**Interviewer:** The target is a RepB/MobA-like C-terminal domain-containing protein from Pseudomonadota, possibly just one domain: MDVSKADYMIGVDMARKGFSPDQIGRAIEQASPELPTRKAGHEADYVARTVKAVFTHPEVVKYQQEQAKEAQQRSSRRERDSGPSLG

The starting design is an 87-residue minibinder: QSLSAFELKYYALLFQVMALAERAKGSKKPELKKLRKELEKLAEKLAAIEEEMRKKGGPDPELEAEFERILAAMEEVAERMKAELNQ

Co-folded model of the target and the binder:
């Protein structure tokens, strides 16, 4: 298994725990001086592609959808409790 | 995101370690094999501590101190791996 697969798997684990694309990308980028020579000079493109792949992973997409639903439900409850639109 | 700064440090080090491990796969040096195994043991310890901190849900100075100690050990092993790879 090459480093690209390892970074992807670690990124998926981070994303499922709620880390943002920016946090994951910065963490991979901080490791970039140690990347294999064939990735030298292409670190930003590699990081961007890896983060994109992480956030297309089905389990990550499912997690993001669940978080969005919970946030929407909380907003809906607050909106009902503080509805000044009687005019 | 519900995770502490300690978990972000942990993942950042994992990316670095995986990049170094990938570089090491091209080497037959026994020292690099020992260092890779040591990193695996340290990573297992950190994962266990991370899970314990998450279960408690609050600050635990003793677990945080242990986490930092093991992170420092992993950083030292990573530096030794880098030195061996650059010889």
């Amino acid at each position: 298994m090459d480093v690209s697969k390892a970074d992807y798997m670690i990124g998926v684990d981070m994303a499922r725990k709620g880390f943002s694309p920016d946090q994951i990308g910065r963490a991979i980028e901080q490791a970039s001086p140690e990347l294999p020579t064939r990735k030298a000079g292409h670190e930003a493109d590699y990081v961007a592609r890896t983060v994109k792949a992480v956030f297309t992973h089905p389990e990550v997409v499912k997690y993001q959808q669940e978080q969005a639903k919970e946030a929407q439900q909380r907003s809906s409850r607050r909106e009902r409790d503080s509805g000044p639109s009687l005019g | 995101q519900s995770l502490s700064a300690f978990e972000l440090k942990y993942y950042a080090l994992l990316f670095q370690v995986m990049a170094l491990a990938e570089r090491a796969k091209g080497s037959k040096k026994p020292e690099l094999k020992k260092l890779r195994k040591e990193l695996e043991k340290l990573a297992e310890k950190l994962a266990a501590i991370e899970e314990e901190m998450r279960k408690k849900g609050g600050p635990d100075p003793e677990l945080e101190a242990e986490f930092e100690r093991i992170l420092a050990a992993m950083e030292e092993v990573a530096e030794r791996m880098k030195a061996e790879l650059n010889q």

What is the site like?

**Designer:** Mostly helical, with hydrophobic target residues such as Ile10, Met14 and Phe19 alongside charged ones such as Asp7, Lys17 and Glu34. All structures and outcomes here are computed predictions, not measurements.

**Interviewer:** Each binder variant faces its parent, the best design so far. Stronger or weaker with alanine in place of Leu13 and Glu51, leucine in place of Met53 and arginine in place of Lys82?

**Designer:** Predicted weaker. Only Lys82 has a steady contact, a salt bridge to target Glu34. The variant cannot be placed reliably, so the cause is unclear.

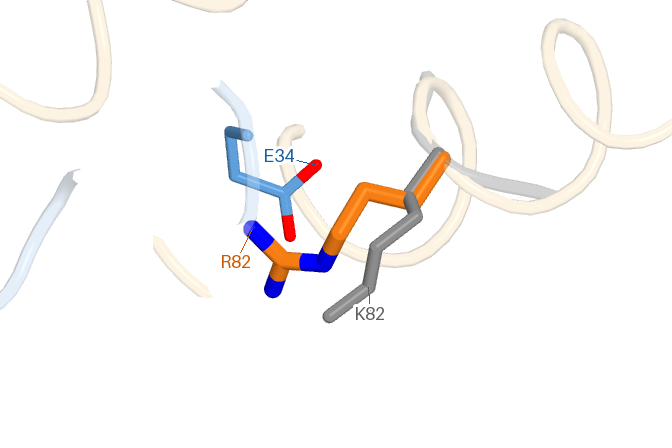
Arginine in place of Lys82, overlaid on the parent near target Glu34, with old side chain gray, new orange and target blue. Throughout, dashed lines are the polar contacts of just the one model drawn; the text counts only contacts that most of the models share.

**Interviewer:** Arginine in place of Leu8, tyrosine in place of Phe15, phenylalanine in place of Gln16: worth it?

**Designer:** Probably not; predicted binding falls sharply, with no dependable pose. Phe15 sits among target Ile10, Met14, Ala27 and Ile28, a greasy pocket that may resist an added hydroxyl.

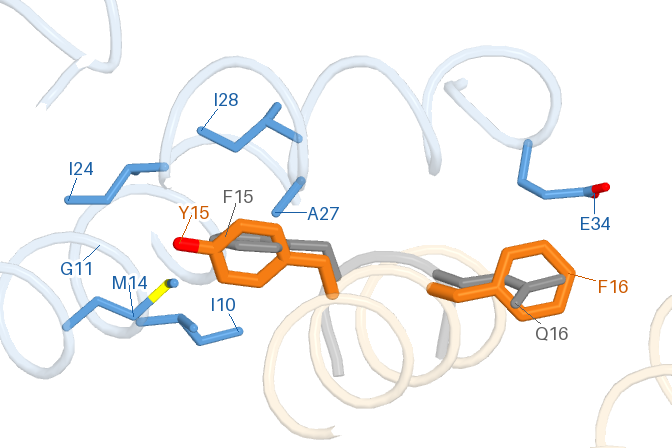
Tyrosine and phenylalanine at binder positions 15 and 16, overlaid near target Met14 and Ile28.

**Interviewer:** What is the impact of leucine in place of Phe6, alanine in place of Glu51, lysine in place of Ala72 and arginine in place of Lys82?

**Designer:** Strongly positive, as modelled; this becomes the parent. Arg82 keeps the bridge to target Glu34 and also rests against it, while binder Gln16 settles against target Ala31. The other mutated positions make no steady contact. Arg82 appears in the first variant too, so it cannot simply take the credit.

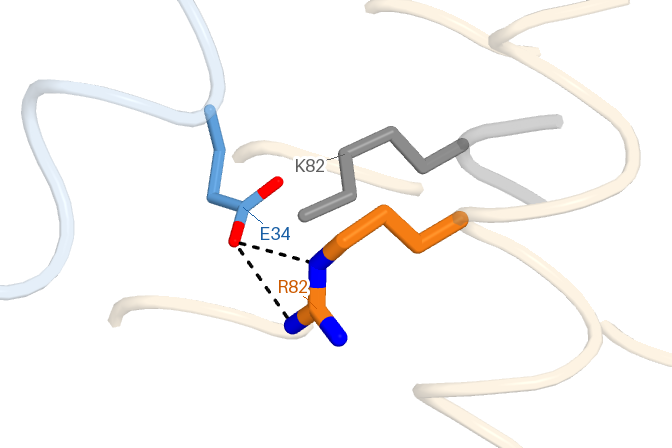
Arginine in place of Lys82 beside target Glu34.

**Interviewer:** Your verdict on glycine in place of Ala19, glutamine in place of Arg23 and arginine in place of Lys25?

**Designer:** A predicted hindrance. Gln23 loses the salt bridge to target Glu34, and Gly19 gives up packing against target Glu34 and Leu35. Glycine may also loosen the helix.

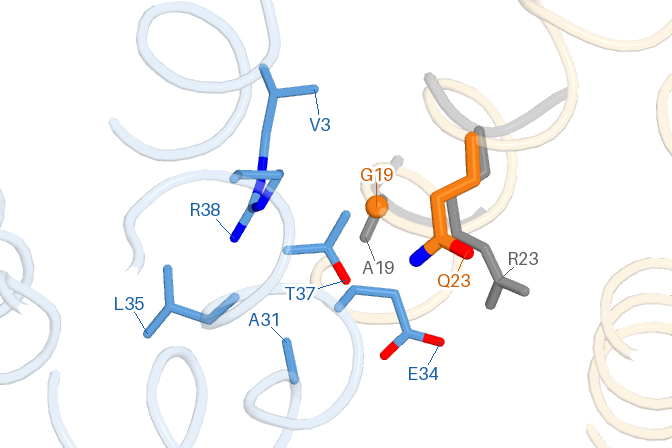
Glycine and glutamine at binder positions 19 and 23, near target Glu34 and Leu35.

**Interviewer:** Would alanine in place of Ser4, phenylalanine in place of Glu7, arginine in place of Leu14 and glutamine in place of Phe15 disrupt binding?

**Designer:** Yes, severely, by prediction, and no clear pose emerges. Leu14 and Phe15 both cover target Ile10, which probably suits polar replacements poorly.

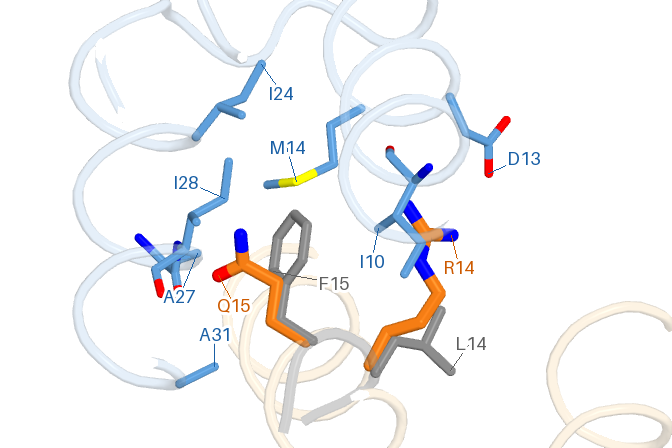
Arginine and glutamine at binder positions 14 and 15, overlaid near target Ile10 and Met14.

**Interviewer:** Is binding tighter with phenylalanine in place of Glu7 and lysine in place of both Tyr11 and Arg54?

**Designer:** No, it is computed to be far weaker, with placement uncertain. Tyr11 lies against target Met14 and Phe19 and hydrogen-bonds to target Asp13 and Lys17. Lysine lacks the ring and might repel that Lys17.

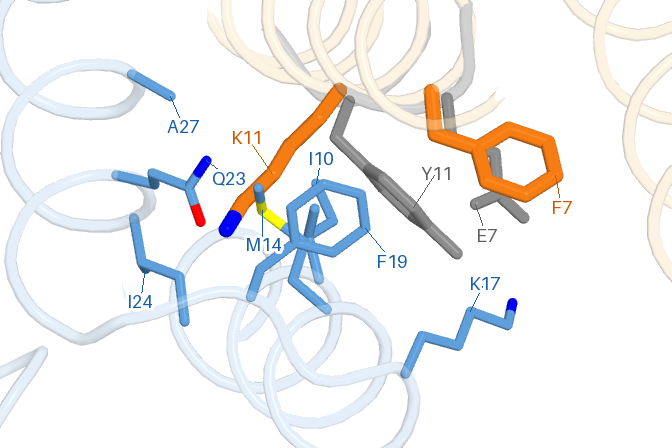
Phenylalanine and lysine at binder positions 7 and 11, overlaid near target Lys17 and Phe19.

**Interviewer:** Stronger or weaker with lysine in place of Glu7, isoleucine in place of Phe15 and leucine in place of Glu22?

**Designer:** Much weaker, as predicted. Ile15 reaches target Ala31 and Ser32 but loses target Asp7 and Met14, and Lys7 only grazes target Phe19. Leu22's extra contacts at the target's N-terminus apparently cannot compensate.

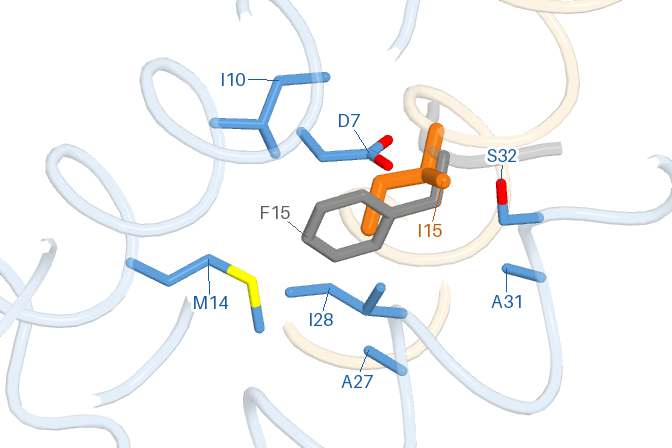
Isoleucine in place of Phe15 among target Ile10, Met14 and Ala31.

**Interviewer:** Is it worth putting arginine in place of Tyr11, glycine in place of Ala19 and tyrosine in place of Glu50?

**Designer:** Probably not; a large loss is expected. Without a trustworthy pose, I can only suspect the removal of Tyr11's ring and Glu50's salt bridge to target Lys17.

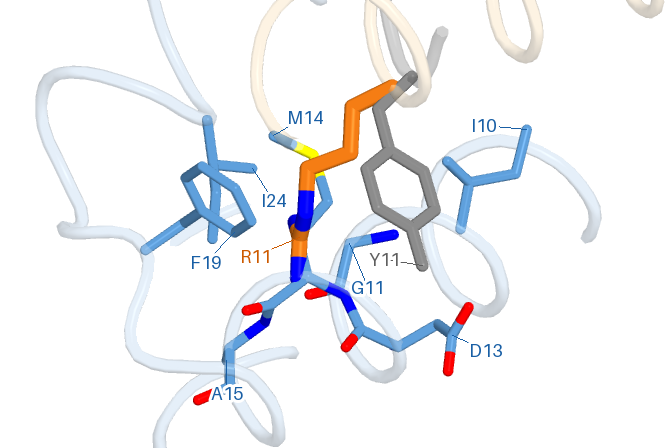
Arginine in place of Tyr11, overlaid near target Asp13 and Met14.

**Interviewer:** How would you describe phenylalanine in place of Leu3, proline in place of Ser4, lysine in place of Tyr11 and threonine in place of Met18?

**Designer:** Very negative for predicted binding, with no settled pose. Losing Tyr11's aromatic packing is again plausible, though Met18's contact with target Ala6 is also at stake.

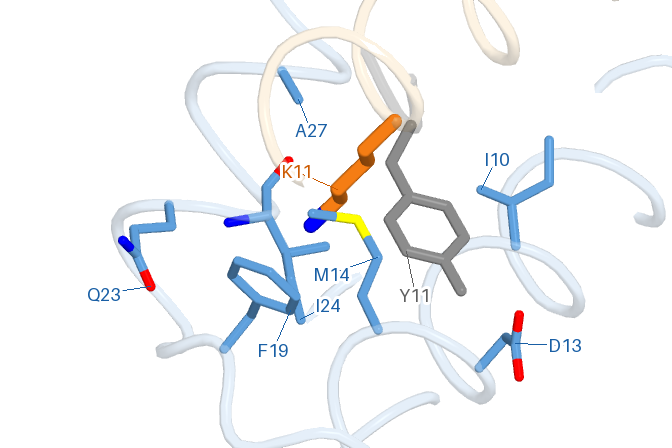
Lysine in place of Tyr11, overlaid near target Met14 and Phe19.

**Interviewer:** Help or hindrance: arginine in place of Leu8, with lysine in place of Arg54 and Arg82?

**Designer:** A major hindrance, as modelled. Arg8 still meets target Phe19 and Lys82 keeps its bridge, but Lys54 loses target Lys17. Neighbouring packing thins too, suggesting several losses add up.

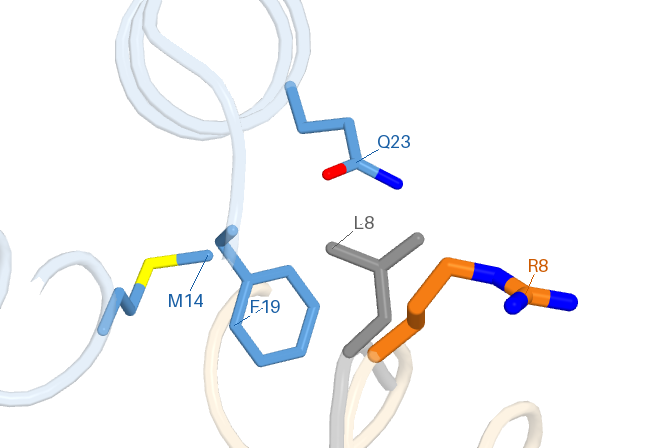
Arginine in place of Leu8 near target Phe19 and Gln23.

**Interviewer:** Would binding suffer with isoleucine in place of Leu8, aspartate in place of Glu50, tyrosine in place of Arg54 and lysine in place of Arg82?

**Designer:** Yes, a drop is predicted. Ile8 and Tyr54 retain their partners, but the shorter Asp50 bridges to target Lys17 without packing against it, and Lys82 hardly reaches target Glu34. Reach may matter alongside charge.

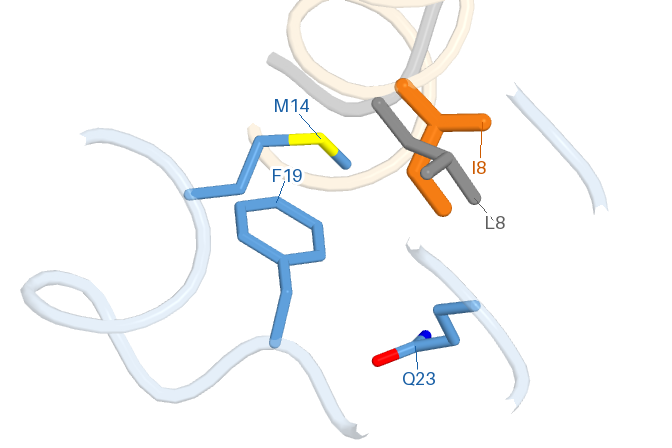
Isoleucine in place of Leu8 near target Phe19.

**Interviewer:** Does it bind more tightly with tryptophan in place of Tyr11, proline in place of Leu14 and arginine in place of Lys25?

**Designer:** No, predicted binding is far weaker and the pose unresolved. Proline removes the leucine touching target Ile10 and probably distorts the first helix, so tryptophan cannot be judged separately.

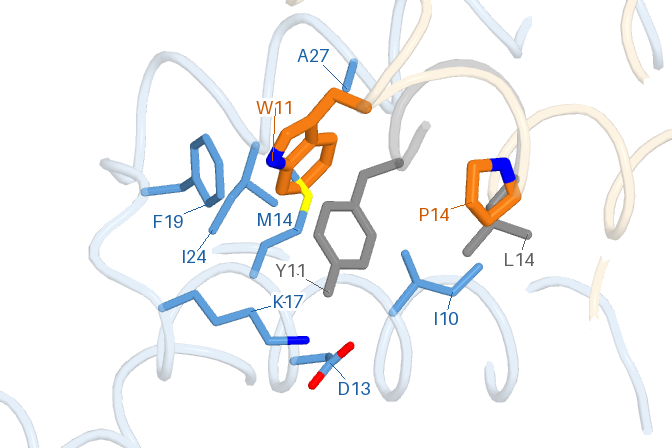
Tryptophan and proline at binder positions 11 and 14, overlaid near target Ile10 and Met14.

**Interviewer:** Stronger or weaker with isoleucine in place of Glu7, tyrosine in place of Leu8, leucine in place of Phe15 and arginine in place of Leu20?

**Designer:** Far weaker in the prediction, which finds no convincing pose. Leucine may underfill Phe15's pocket, while the other mutations alter residues touching target Phe19 and Glu34.

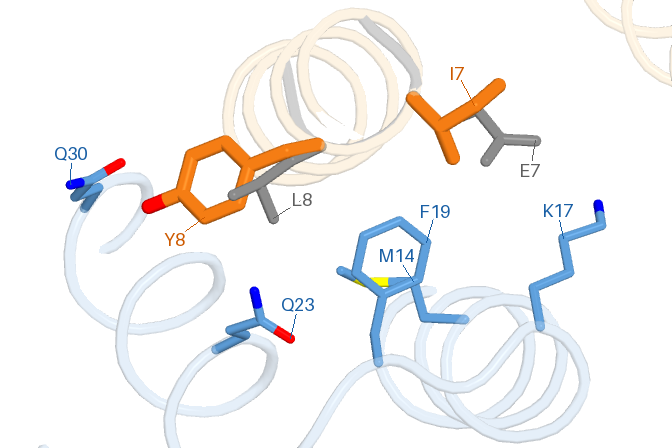
Isoleucine and tyrosine at binder positions 7 and 8, overlaid near target Phe19.

**Interviewer:** Phenylalanine in place of Ser4, proline in place of Glu7, histidine in place of Arg54, isoleucine in place of Arg82: worthwhile?

**Designer:** Probably not; computed binding drops steeply. The placement is unreliable, but isoleucine cannot form Arg82's bridge to target Glu34, and proline may disturb the helix beside target Phe19.

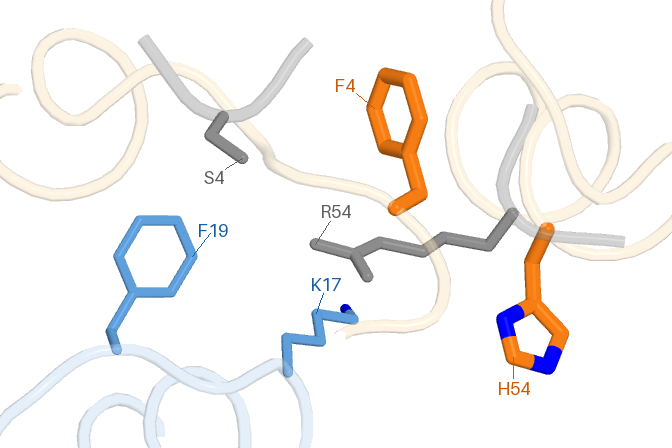
Phenylalanine and histidine at binder positions 4 and 54, overlaid near target Lys17 and Phe19.

**Interviewer:** What is the effect of valine in place of Leu8, histidine in place of Glu50 and aspartate in place of Arg82?

**Designer:** Strongly negative, by prediction, with no firm pose. The parent's bridges from these positions to target Lys17 and Glu34 probably vanish, and aspartate could repel the latter.

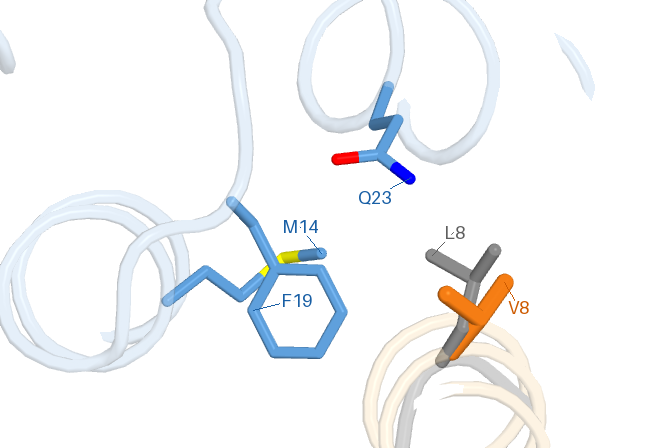
Valine in place of Leu8, overlaid near target Phe19.

**Interviewer:** Your verdict on valine in place of Leu8, isoleucine in place of Ala19 and aspartate in place of Glu22?

**Designer:** A large predicted hindrance, leaving the pose in doubt. Ala19 nestles against target Glu34 and Leu35, where isoleucine may not fit. All three replacements also favor helices less.

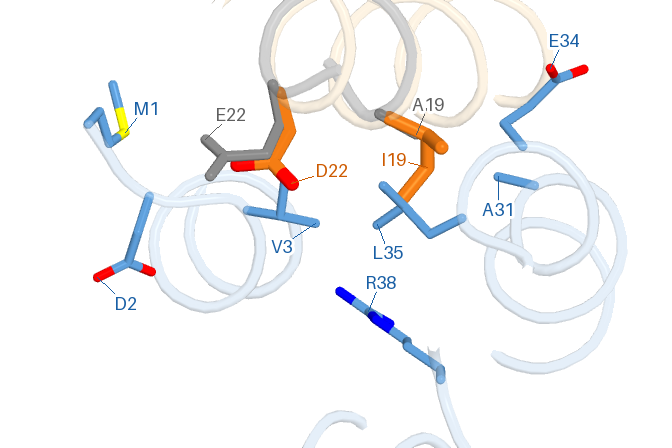
Isoleucine and aspartate at binder positions 19 and 22, overlaid near target Val3 and Leu35.

**Interviewer:** Would asparagine in place of Met18, leucine in place of Met53 and alanine in place of Lys55 disrupt binding?

**Designer:** No, predicted binding improves, and these mutations are kept. Asn18 still touches target Ala6 and adds a hydrogen bond to target Asp7, a plausible contributor, though not isolated. Positions 53 and 55 make no steady contact. Binder Ser4, Leu8 and Ala12 gain packing, while Tyr11 loses target Ile10 and Asp13.

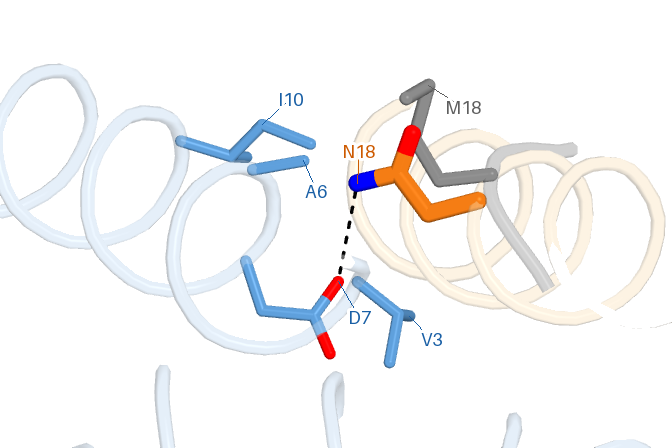
Asparagine in place of Met18 near target Ala6 and Asp7.

**Interviewer:** Which design is best overall?

**Designer:** That one, predicted to bind far better than the start, with a confidently modelled interface. It carries Leu6, Asn18, Ala51, Leu53, Ala55, Lys72 and Arg82: QSLSALELKYYALLFQVNALAERAKGSKKPELKKLRKELEKLAEKLAAIEAELRAKGGPDPELEAEFERILKAMEEVAERMRAELNQ

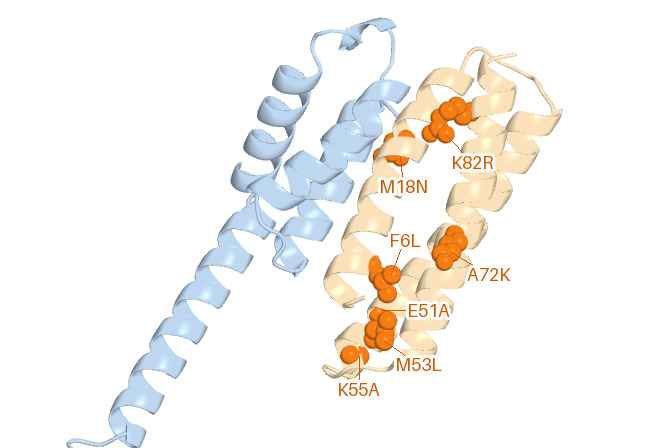
The final complex, target pale blue and binder pale orange, with changed side chains as orange spheres.

**Interviewer:** What does this target want from a binder?

**Designer:** The predictions favor a first helix with a hydrophobic face: Phe15 in the pocket around target Ile10 and Met14, Leu14 alongside, Tyr11 and Leu8 against target Phe19, and a small Ala19 against target Leu35. Around it they favor polar partners: Asn18 for target Asp7, Glu50 and Arg54 for target Lys17, and Arg23 and Arg82 for target Glu34.

Because the mutations come in groups, each preference is an inference. Still, the predictions argue against replacing the rings at binder positions 11 and 15, putting proline or glycine within the first helix, or breaking the salt bridges.